Side-chain substitutions in a minibinder against LSm5

The target is U6 snRNA-associated Sm-like protein LSm5.

Target sequence: MAANMTTNLSQLLPLELVDKCIGSRIPIVMKSDKEIKEIVGTLLGFDDFVNMVLEDVTEFEITPEGRRITKLDQILLNGNNITMLVPGGEGPEV

Starting binder sequence: PIIRLEQIKRLIDMLDRYEKADGNEKKKILEDMLRFIARYLGFRLEDVVEAKVKDRNIIIRTRP

In silico complex, binder last:
């Protein structure tokens, strides 16, 4: 248990903690192309690789013109693209 | 609504088929994925303004 390895992004959070986030709005930091994006959405479910389904998603992207906010309704996130979960947070716009 | 592990597995299976398919088959699989997601998340397909797959992420936008 202590200092042991988990798969993919679950190494950053125990799956038990992710399970407690189901139904809650969570901020997620993800790698996308050559940028880091932050998204906030309601977690509806996940698997052992932390592939996630989210709803009511808002995406925050930093561009040379400033911060861009994109409203997405539903996404499946590949766990390989996620670098950080912030349980209980509202995301960078708080 | 909550999506369980079984439903996510089915989505991943469809995504795997999507990536191996070509042309018209890709379009059909994308539509199947949208119908599957809509059934569990409750949006209507007629409200979808954009749907795409990027880096194994399925991204759906609906009208407000």
């Amino acid at each position: 248990m202590a200092a042991n390895m988990t798969t993919n992004l679950s190494q950053l959070l125990p799956l038990e903690l992710v399970d407690k986030c189901i139904g809650s709005r969570i901020p997620i930091v993800m790698k996308s192309d050559k940028e880091i994006k932050e998204i906030v959405g309601t977690l509806l479910g996940f698997d052992d690789f932390v592939n996630m389904v989210l709803e009511d998603v808002t995406e925050f992207e930093i561009t040379p013109e400033g911060r861009r906010i994109t409203k997405l309704d539903q996404i499946l996130l590949n766990g390989n693209n996620i670098t950080m979960l912030v349980p209980g947070g509202e995301g960078p716009e708080v | 609504p909550i999506i369980r592990l079984e439903q996510i597995k089915r989505l991943i299976d469809m995504l795997d088929r999507y990536e191996k398919a070509d042309g018209n088959e890709k379009k059909k699989i994308l539509e199947d994925m949208l119908r599957f997601i809509a059934r569990y998340l409750g949006f209507r397909l007629e409200d979808v303004v954009e749907a795409k797959v990027k880096d194994r992420n399925i991204i759906i936008r609906t009208r407000p």

All structures here are computed models of target and binder, and all binding outcomes are predictions drawn from them, not measurements.

The first candidate carries L41P in the binder's second helix and T62I in its second strand. The starting binder has no reliable placement on the target, so neither Leu41 nor Thr62 can be assigned contacts. In this model, the pair appears to leave the binder worse at binding the target. The candidate also lacks a reliable placement. Proline may disrupt the helix, although its effect cannot be separated from that of T62I. The starting binder remains the parent sequence, the best design so far and the basis for the next candidate.

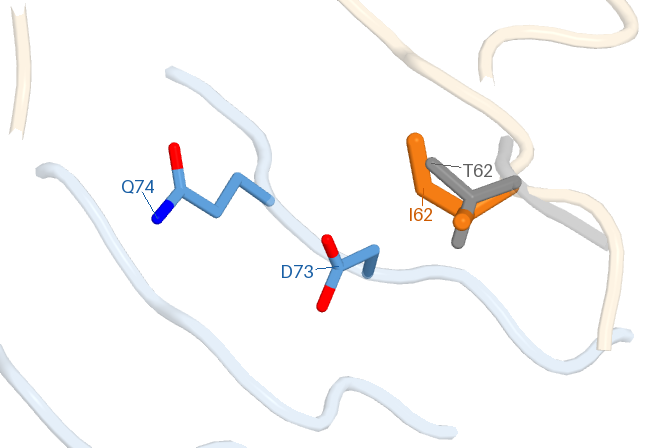
T62I is shown near target Asp73 and Gln74, with the old side chain gray, the new one orange and the target's residues blue. The close-ups each come from a single predicted structure, whose polar contacts are dashed; only those that persist from model to model count as bonds in the text.

The substitution I3T replaces Ile3, a loop residue near the binder's amino terminus with no assignable partners. With I3T installed, the protein is predicted to be an inferior binder, and the change is dropped. The placement remains uncertain, but threonine is smaller and more polar than isoleucine, so the position may need hydrophobic bulk.

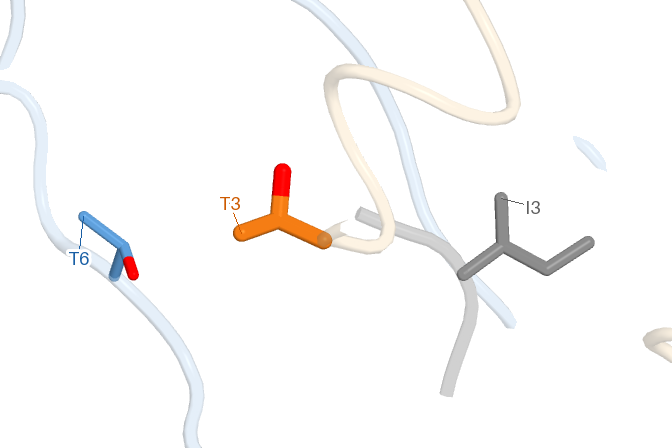
I3T is shown near target Thr6, with the old binder superimposed on the new pose.

N57F puts an aromatic ring in place of Asn57, on the binder's second strand, whose contacts are likewise undefined. The modeled complex bearing N57F is likely looser than that of the parent sequence, so Asn57 stays. No dependable structure explains why, though phenylalanine is bulkier and cannot form the hydrogen bonds of an amide.

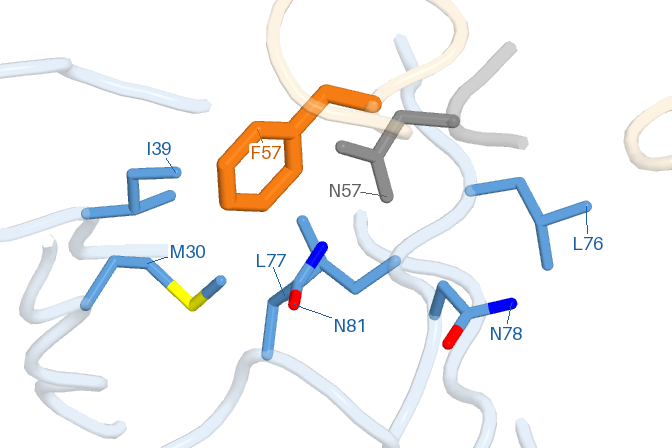
N57F is shown among target Met30, Leu77, Asn78 and Asn81.

Another candidate combines I2T in the amino-terminal loop with I59V in the second strand. Neither isoleucine has established contacts. With both substitutions, the predicted affinity stays about where it was, and neither is kept. Because the binder is still not reliably placed, this says little about what either position needs.

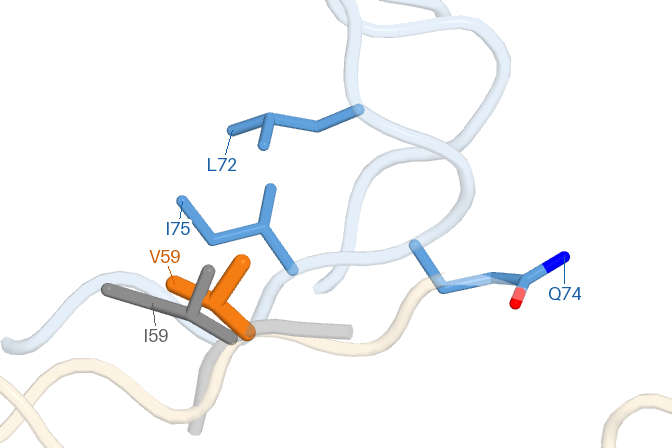
I59V is shown beside target Leu72, Gln74 and Ile75.

I3L returns to binder Ile3, still without defined partners, and exchanges it for its isomer. Swapped into the parent sequence, leucine impairs predicted binding and is set aside. Contacts again cannot be read. Since threonine and leucine both fare worse, the position may depend on the shape of isoleucine as well as its hydrophobicity.

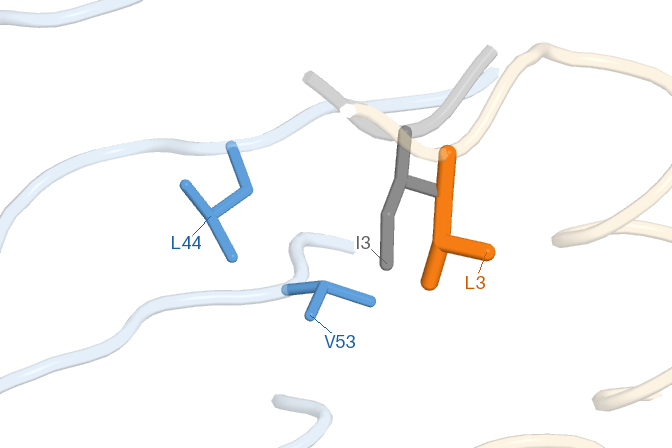
I3L is shown beside target Leu44 and Val53.

L5K introduces a positive charge into the binder's first helix, where Leu5 has no assignable contacts. Following L5K, the complex shows greatly improved predicted binding. The binder now takes a well-defined position, with Lys5 lying against target Asp47 and forming a salt bridge with target Asp48. Leucine has little to offer two adjacent carboxylates, whereas lysine complements them, and this probably helps fix the binder's orientation. The candidate becomes the parent sequence.

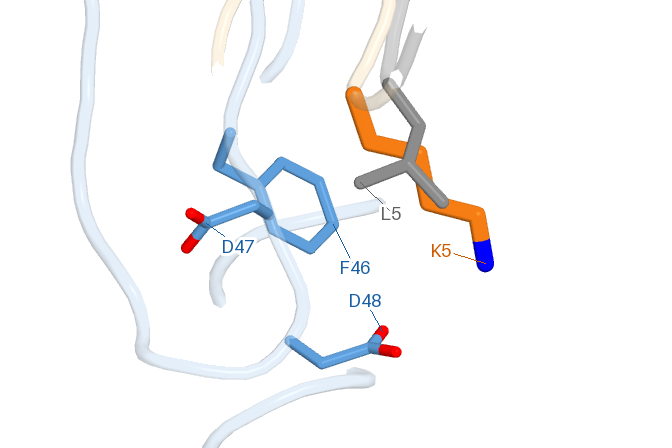
L5K is shown with target Phe46, Asp47 and Asp48.

I60S alters the second strand, where the backbone of binder Ile60 hydrogen-bonds to the backbone of target Asp73 and Gln74. In this model, I60S appears to leave the binder far worse at binding the target. The defined placement is lost, and Ile60 is retained. Serine has the same backbone groups, but the β-branched isoleucine favors an extended conformation and may be needed to hold the strand ready for pairing.

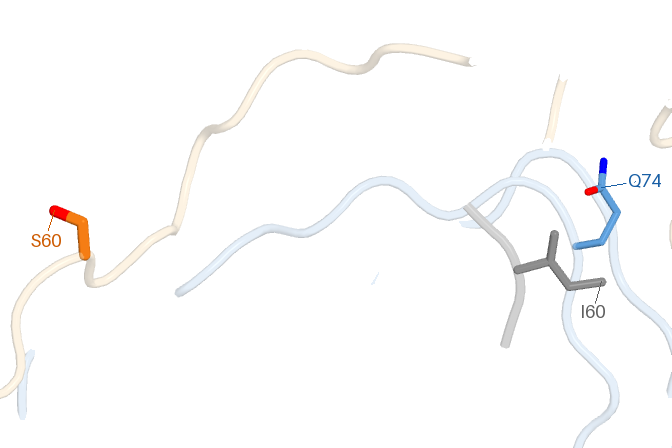
I60S is shown near target Gln74, with the variant superimposed on the parent's pose.

I58L lies on the same strand. Binder Ile58 rests against target Leu76, and their backbones are hydrogen-bonded. With I58L installed, the protein is expected to be a superior binder. Leu58 keeps both interactions; elsewhere, binder Ile12 gains contact with Leu76 and binder Thr62 loses a hydrogen bond to target Asp73. Moving the side chain's branch point may let helix and strand close more snugly around Leu76. I58L joins L5K in the parent sequence.

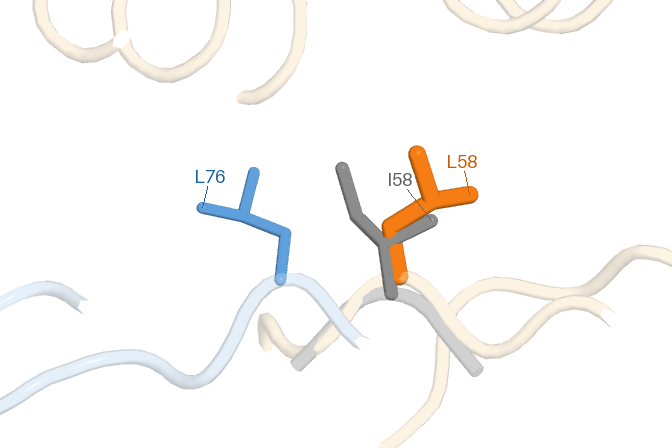
I58L is shown beside target Leu76.

The next candidate pairs R56H with I60K. Binder Arg56, in a loop, lies against target Asn78, while Ile60 now touches target Gln74 in addition to pairing through its backbone. The modeled complex bearing both substitutions is likely far looser than that of the parent sequence, and both are discarded. The binder can no longer be placed reliably. The serine result makes the loss of Ile60 a plausible cause, but His56 may contribute.

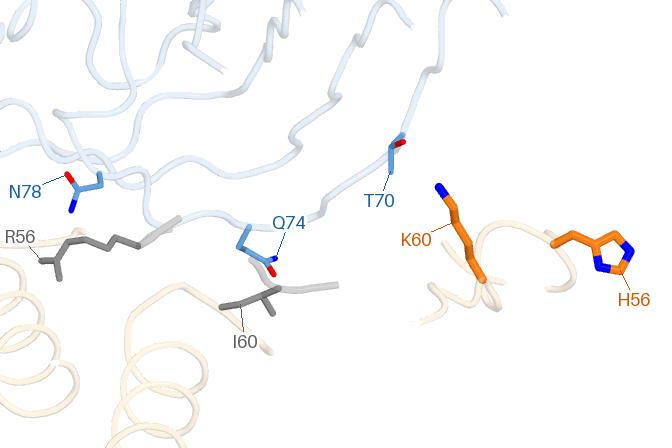
I60K and R56H are shown with target Thr70, Gln74 and Asn78, the variant superimposed on the parent's pose.

P1M and N57A are also made together. Binder Pro1 only grazes target Leu44, whereas Asn57 sits against target Leu77 and hydrogen-bonds to target Asn81 and the backbone of Asn78. With these substitutions, the predicted affinity falls sharply, and the parent sequence stands. Met1 is as peripheral as proline was, and Ala57 keeps the Leu77 contact but loses the hydrogen bonds. New contacts from binder Ile8 to target Asn51 and binder Thr62 to target Asp73 do not compensate. The missing amide is the likelier cause, in keeping with N57F, although this pair does not isolate it.

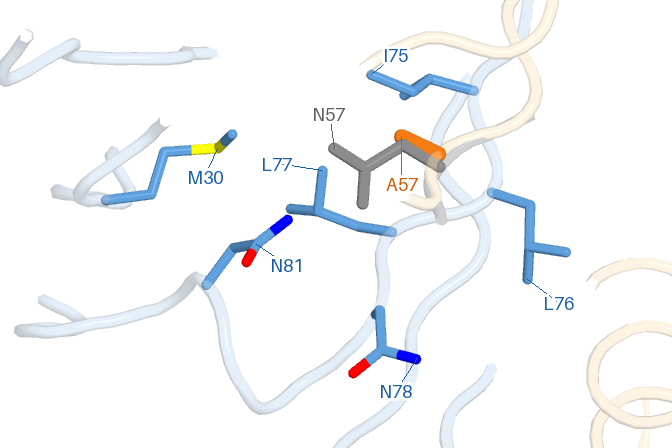
N57A is shown among target Met30, Leu77, Asn78 and Asn81.

F43H changes a binder loop residue, Phe43, that leans on target Gln74. Swapped into the parent sequence, F43H impairs predicted binding and is not kept. His43 forms a hydrogen bond with Gln74 and binder Ile2 reaches target Ile22, but binder Leu41 loses contact with target Val53. The new hydrogen bond apparently does not repay the lost packing, perhaps because both polar groups must give up water to form it.

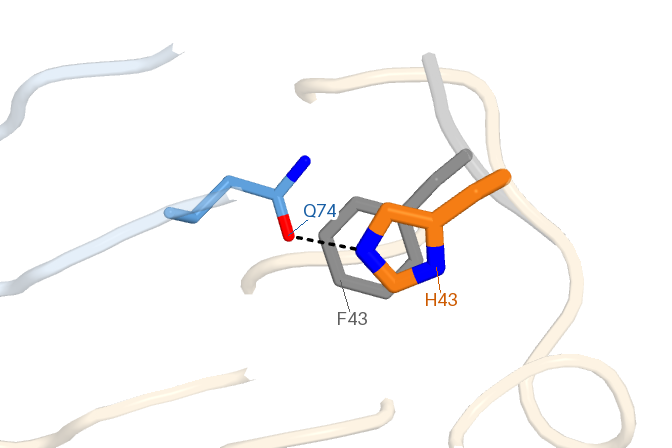
F43H is shown beside target Gln74.

I12G removes the side chain of Ile12, which extends from the binder's first helix to target Asn51 and Leu76. Following I12G, the modeled complex shows severely impaired binding, so Ile12 stays. Gly12 makes no lasting contact, and binder Ile3 loses its backbone hydrogen bond to target Leu44, although Ile8 and Thr62 again pick up contacts with target Asn51 and Asp73. Glycine probably leaves a gap over Leu76 and may also destabilize the helix.

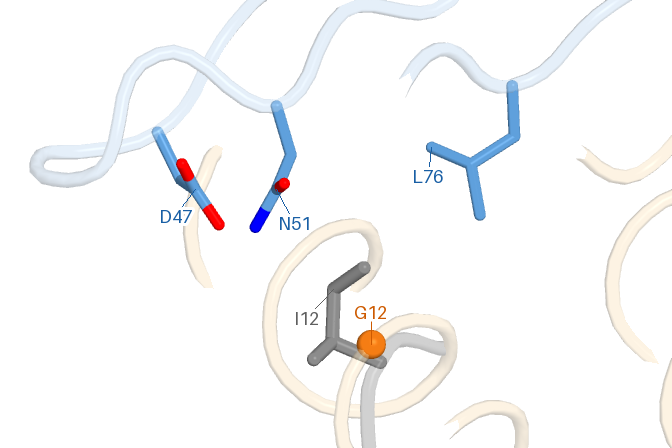
I12G is shown with target Asp47, Asn51 and Leu76.

L41M lengthens binder Leu41, which nestles against target Leu44, Val53 and Gln74. In this model, L41M appears to leave the binder worse at binding the target, and it is dropped. Met41 keeps all these neighbors and also reaches target Glu55, so the contacts alone do not explain the decline. The more flexible methionine may be costlier to hold in place.

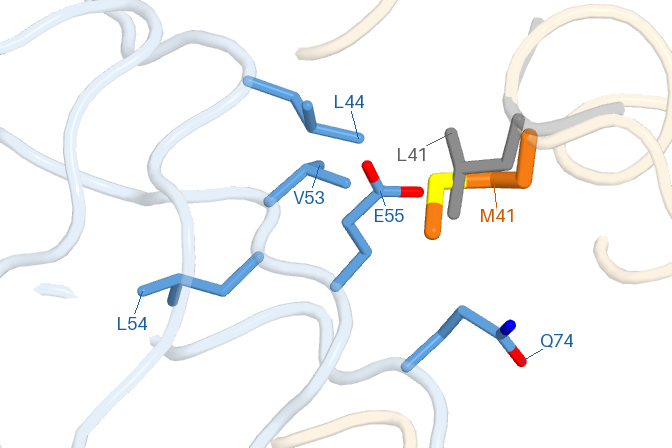
L41M is shown among target Leu44, Val53, Glu55 and Gln74.

K5N and T62Y alter separate parts of the interface. Binder Lys5 touches target Asp47 and pairs with the charge of Asp48, while Thr62 has a backbone hydrogen bond to target Asp73. With both installed, the protein is predicted to be a roughly equivalent binder, and the parent sequence is unchanged. Asn5 still touches Asp47 and hydrogen-bonds to Asp48, and binder Lys9 takes over the salt bridge. Tyr62 keeps the backbone bond, lies against Asp73 and target Gln74, and hydrogen-bonds to the latter. Binder Ile8 gains target Asn51, but Ile3 loses its backbone bond to target Leu44, Leu41 its contact with Leu44, and Phe43 its contact with Gln74. Gains and losses may simply cancel.

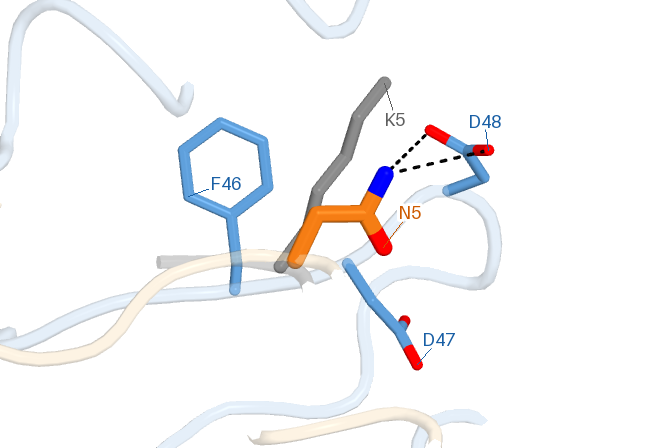
K5N is shown with target Phe46, Asp47 and Asp48.

I60V trims one carbon from binder Ile60, which pairs with the backbone of target Asp73 and Gln74 and presses against Gln74. The modeled complex bearing I60V is likely looser than that of the parent sequence, so valine is rejected. The backbone bonds survive, but the packing against Gln74 does not. Since valine is also β-branched, strand preference alone seems insufficient, and the reach of isoleucine probably matters too.

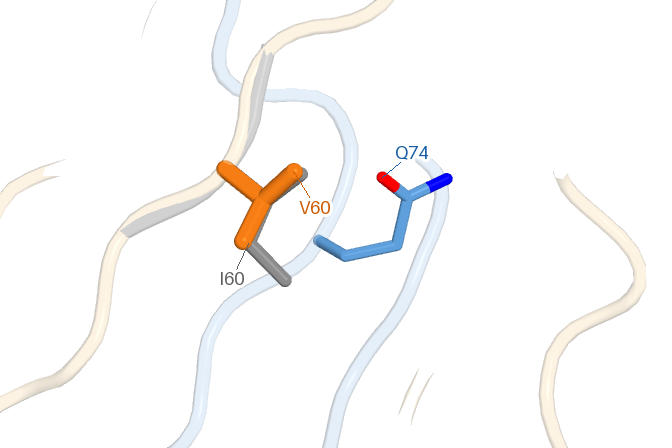
I60V is shown beside target Gln74.

K54E reverses the charge of Lys54, on the binder's first strand, which sits near the similarly charged target Lys37. With K54E, the predicted affinity is essentially unchanged, and the substitution is not carried forward. Glu54 makes only glancing contact with Lys37, suggesting that these charges are too loosely associated to matter much.

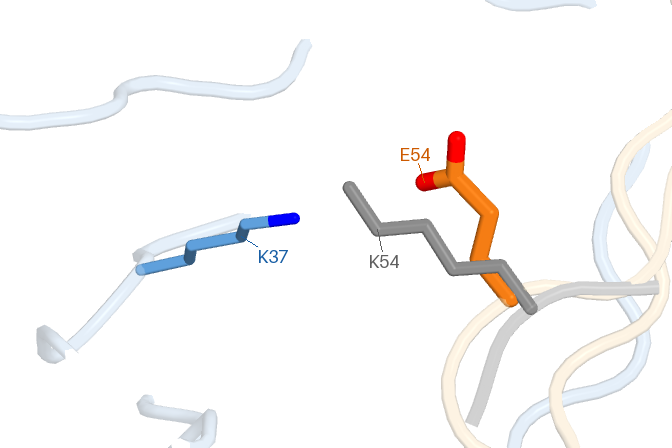
K54E is shown near target Lys37.

K52E is next combined with T62R. Binder Lys52, on the first strand, has no persistent target contact, and Thr62 has its backbone hydrogen bond to target Asp73. Swapped into the parent sequence, the pair boosts predicted binding. Glu52 remains out of steady contact, while Arg62 keeps the backbone bond, lies along Asp73 and hydrogen-bonds to target Gln74. Binder Ile8 also gains target Asn51, and binder Asp55 meets target Ser32 and Asp33. A long, positive side chain plausibly suits the surroundings of Asp73, but an indirect effect of Glu52 cannot be excluded. Both substitutions enter the parent sequence.

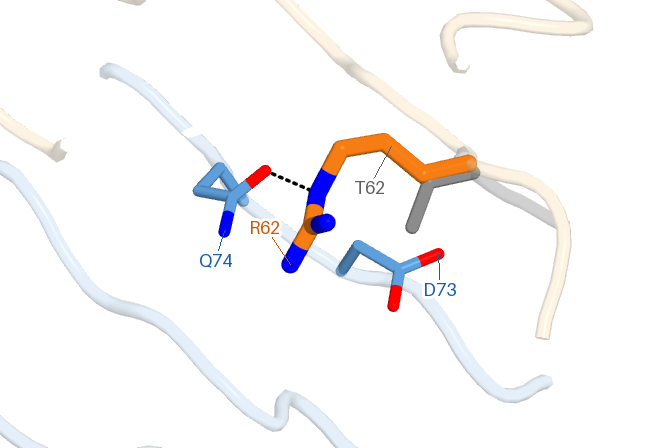
T62R is shown with target Asp73 and Gln74.

Another candidate carries I8L and R56T. Ile8, in the binder's first helix, touches target Gly45, Phe46, Asp47, Asn51 and Val53, and Arg56 rests on target Asn78. Following these substitutions, the modeled complex shows impaired binding, and neither is kept. Leu8 no longer reaches Gly45 or Val53, binder Leu41 also loses Val53, and binder Asp55 loses its packing against target Asp33. Thr56 keeps its contact with Asn78 and adds a hydrogen bond, while binder Asn57 gains target Ile75. A poorer fit of leucine is a reasonable explanation, though R56T may share responsibility.

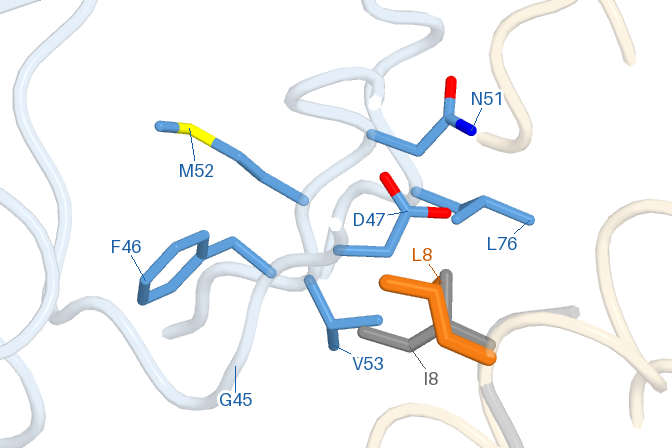
I8L is shown among target Gly45, Phe46, Asp47, Asn51 and Val53.

The best design overall carries L5K, K52E, I58L and T62R. It has a confidently modeled interface and is predicted to bind far better than the starting binder.

Final binder sequence: PIIRKEQIKRLIDMLDRYEKADGNEKKKILEDMLRFIARYLGFRLEDVVEAEVKDRNLIIRRRP

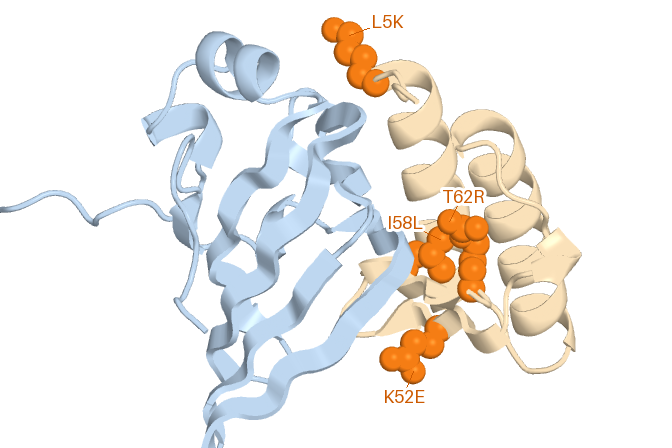
The whole final complex is shown with the target pale blue, the binder pale orange and the side chains that differ from the start as orange spheres.

The predictions favor a binder that pairs its second strand with target residues Asp73 to Leu76. Along that strand they prefer leucine to isoleucine at position 58, isoleucine at 60, and asparagine at 57, where the amide can bond to target Asn78 and Asn81. Arginine at 62 is favored in combination with glutamate at 52. On the first helix, the acidic target pair Asp47 and Asp48 calls for a positive or hydrogen-bonding partner, and lysine in place of leucine at binder position 5 gives the largest predicted gain.

The rest of the modeled interface relies largely on closely fitted hydrophobic side chains: binder Ile3, Ile8 and Leu41 around target Leu44 and Val53, Ile12 over target Leu76, and Phe43 against target Gln74. The charge at binder position 54 seems to matter little. The predictions argue against shrinking Ile12 or Ile60, removing the amide at 57, or making positions 3, 43 and 60 polar, and even conservative exchanges such as I3L, L41M and I60V are expected to weaken binding.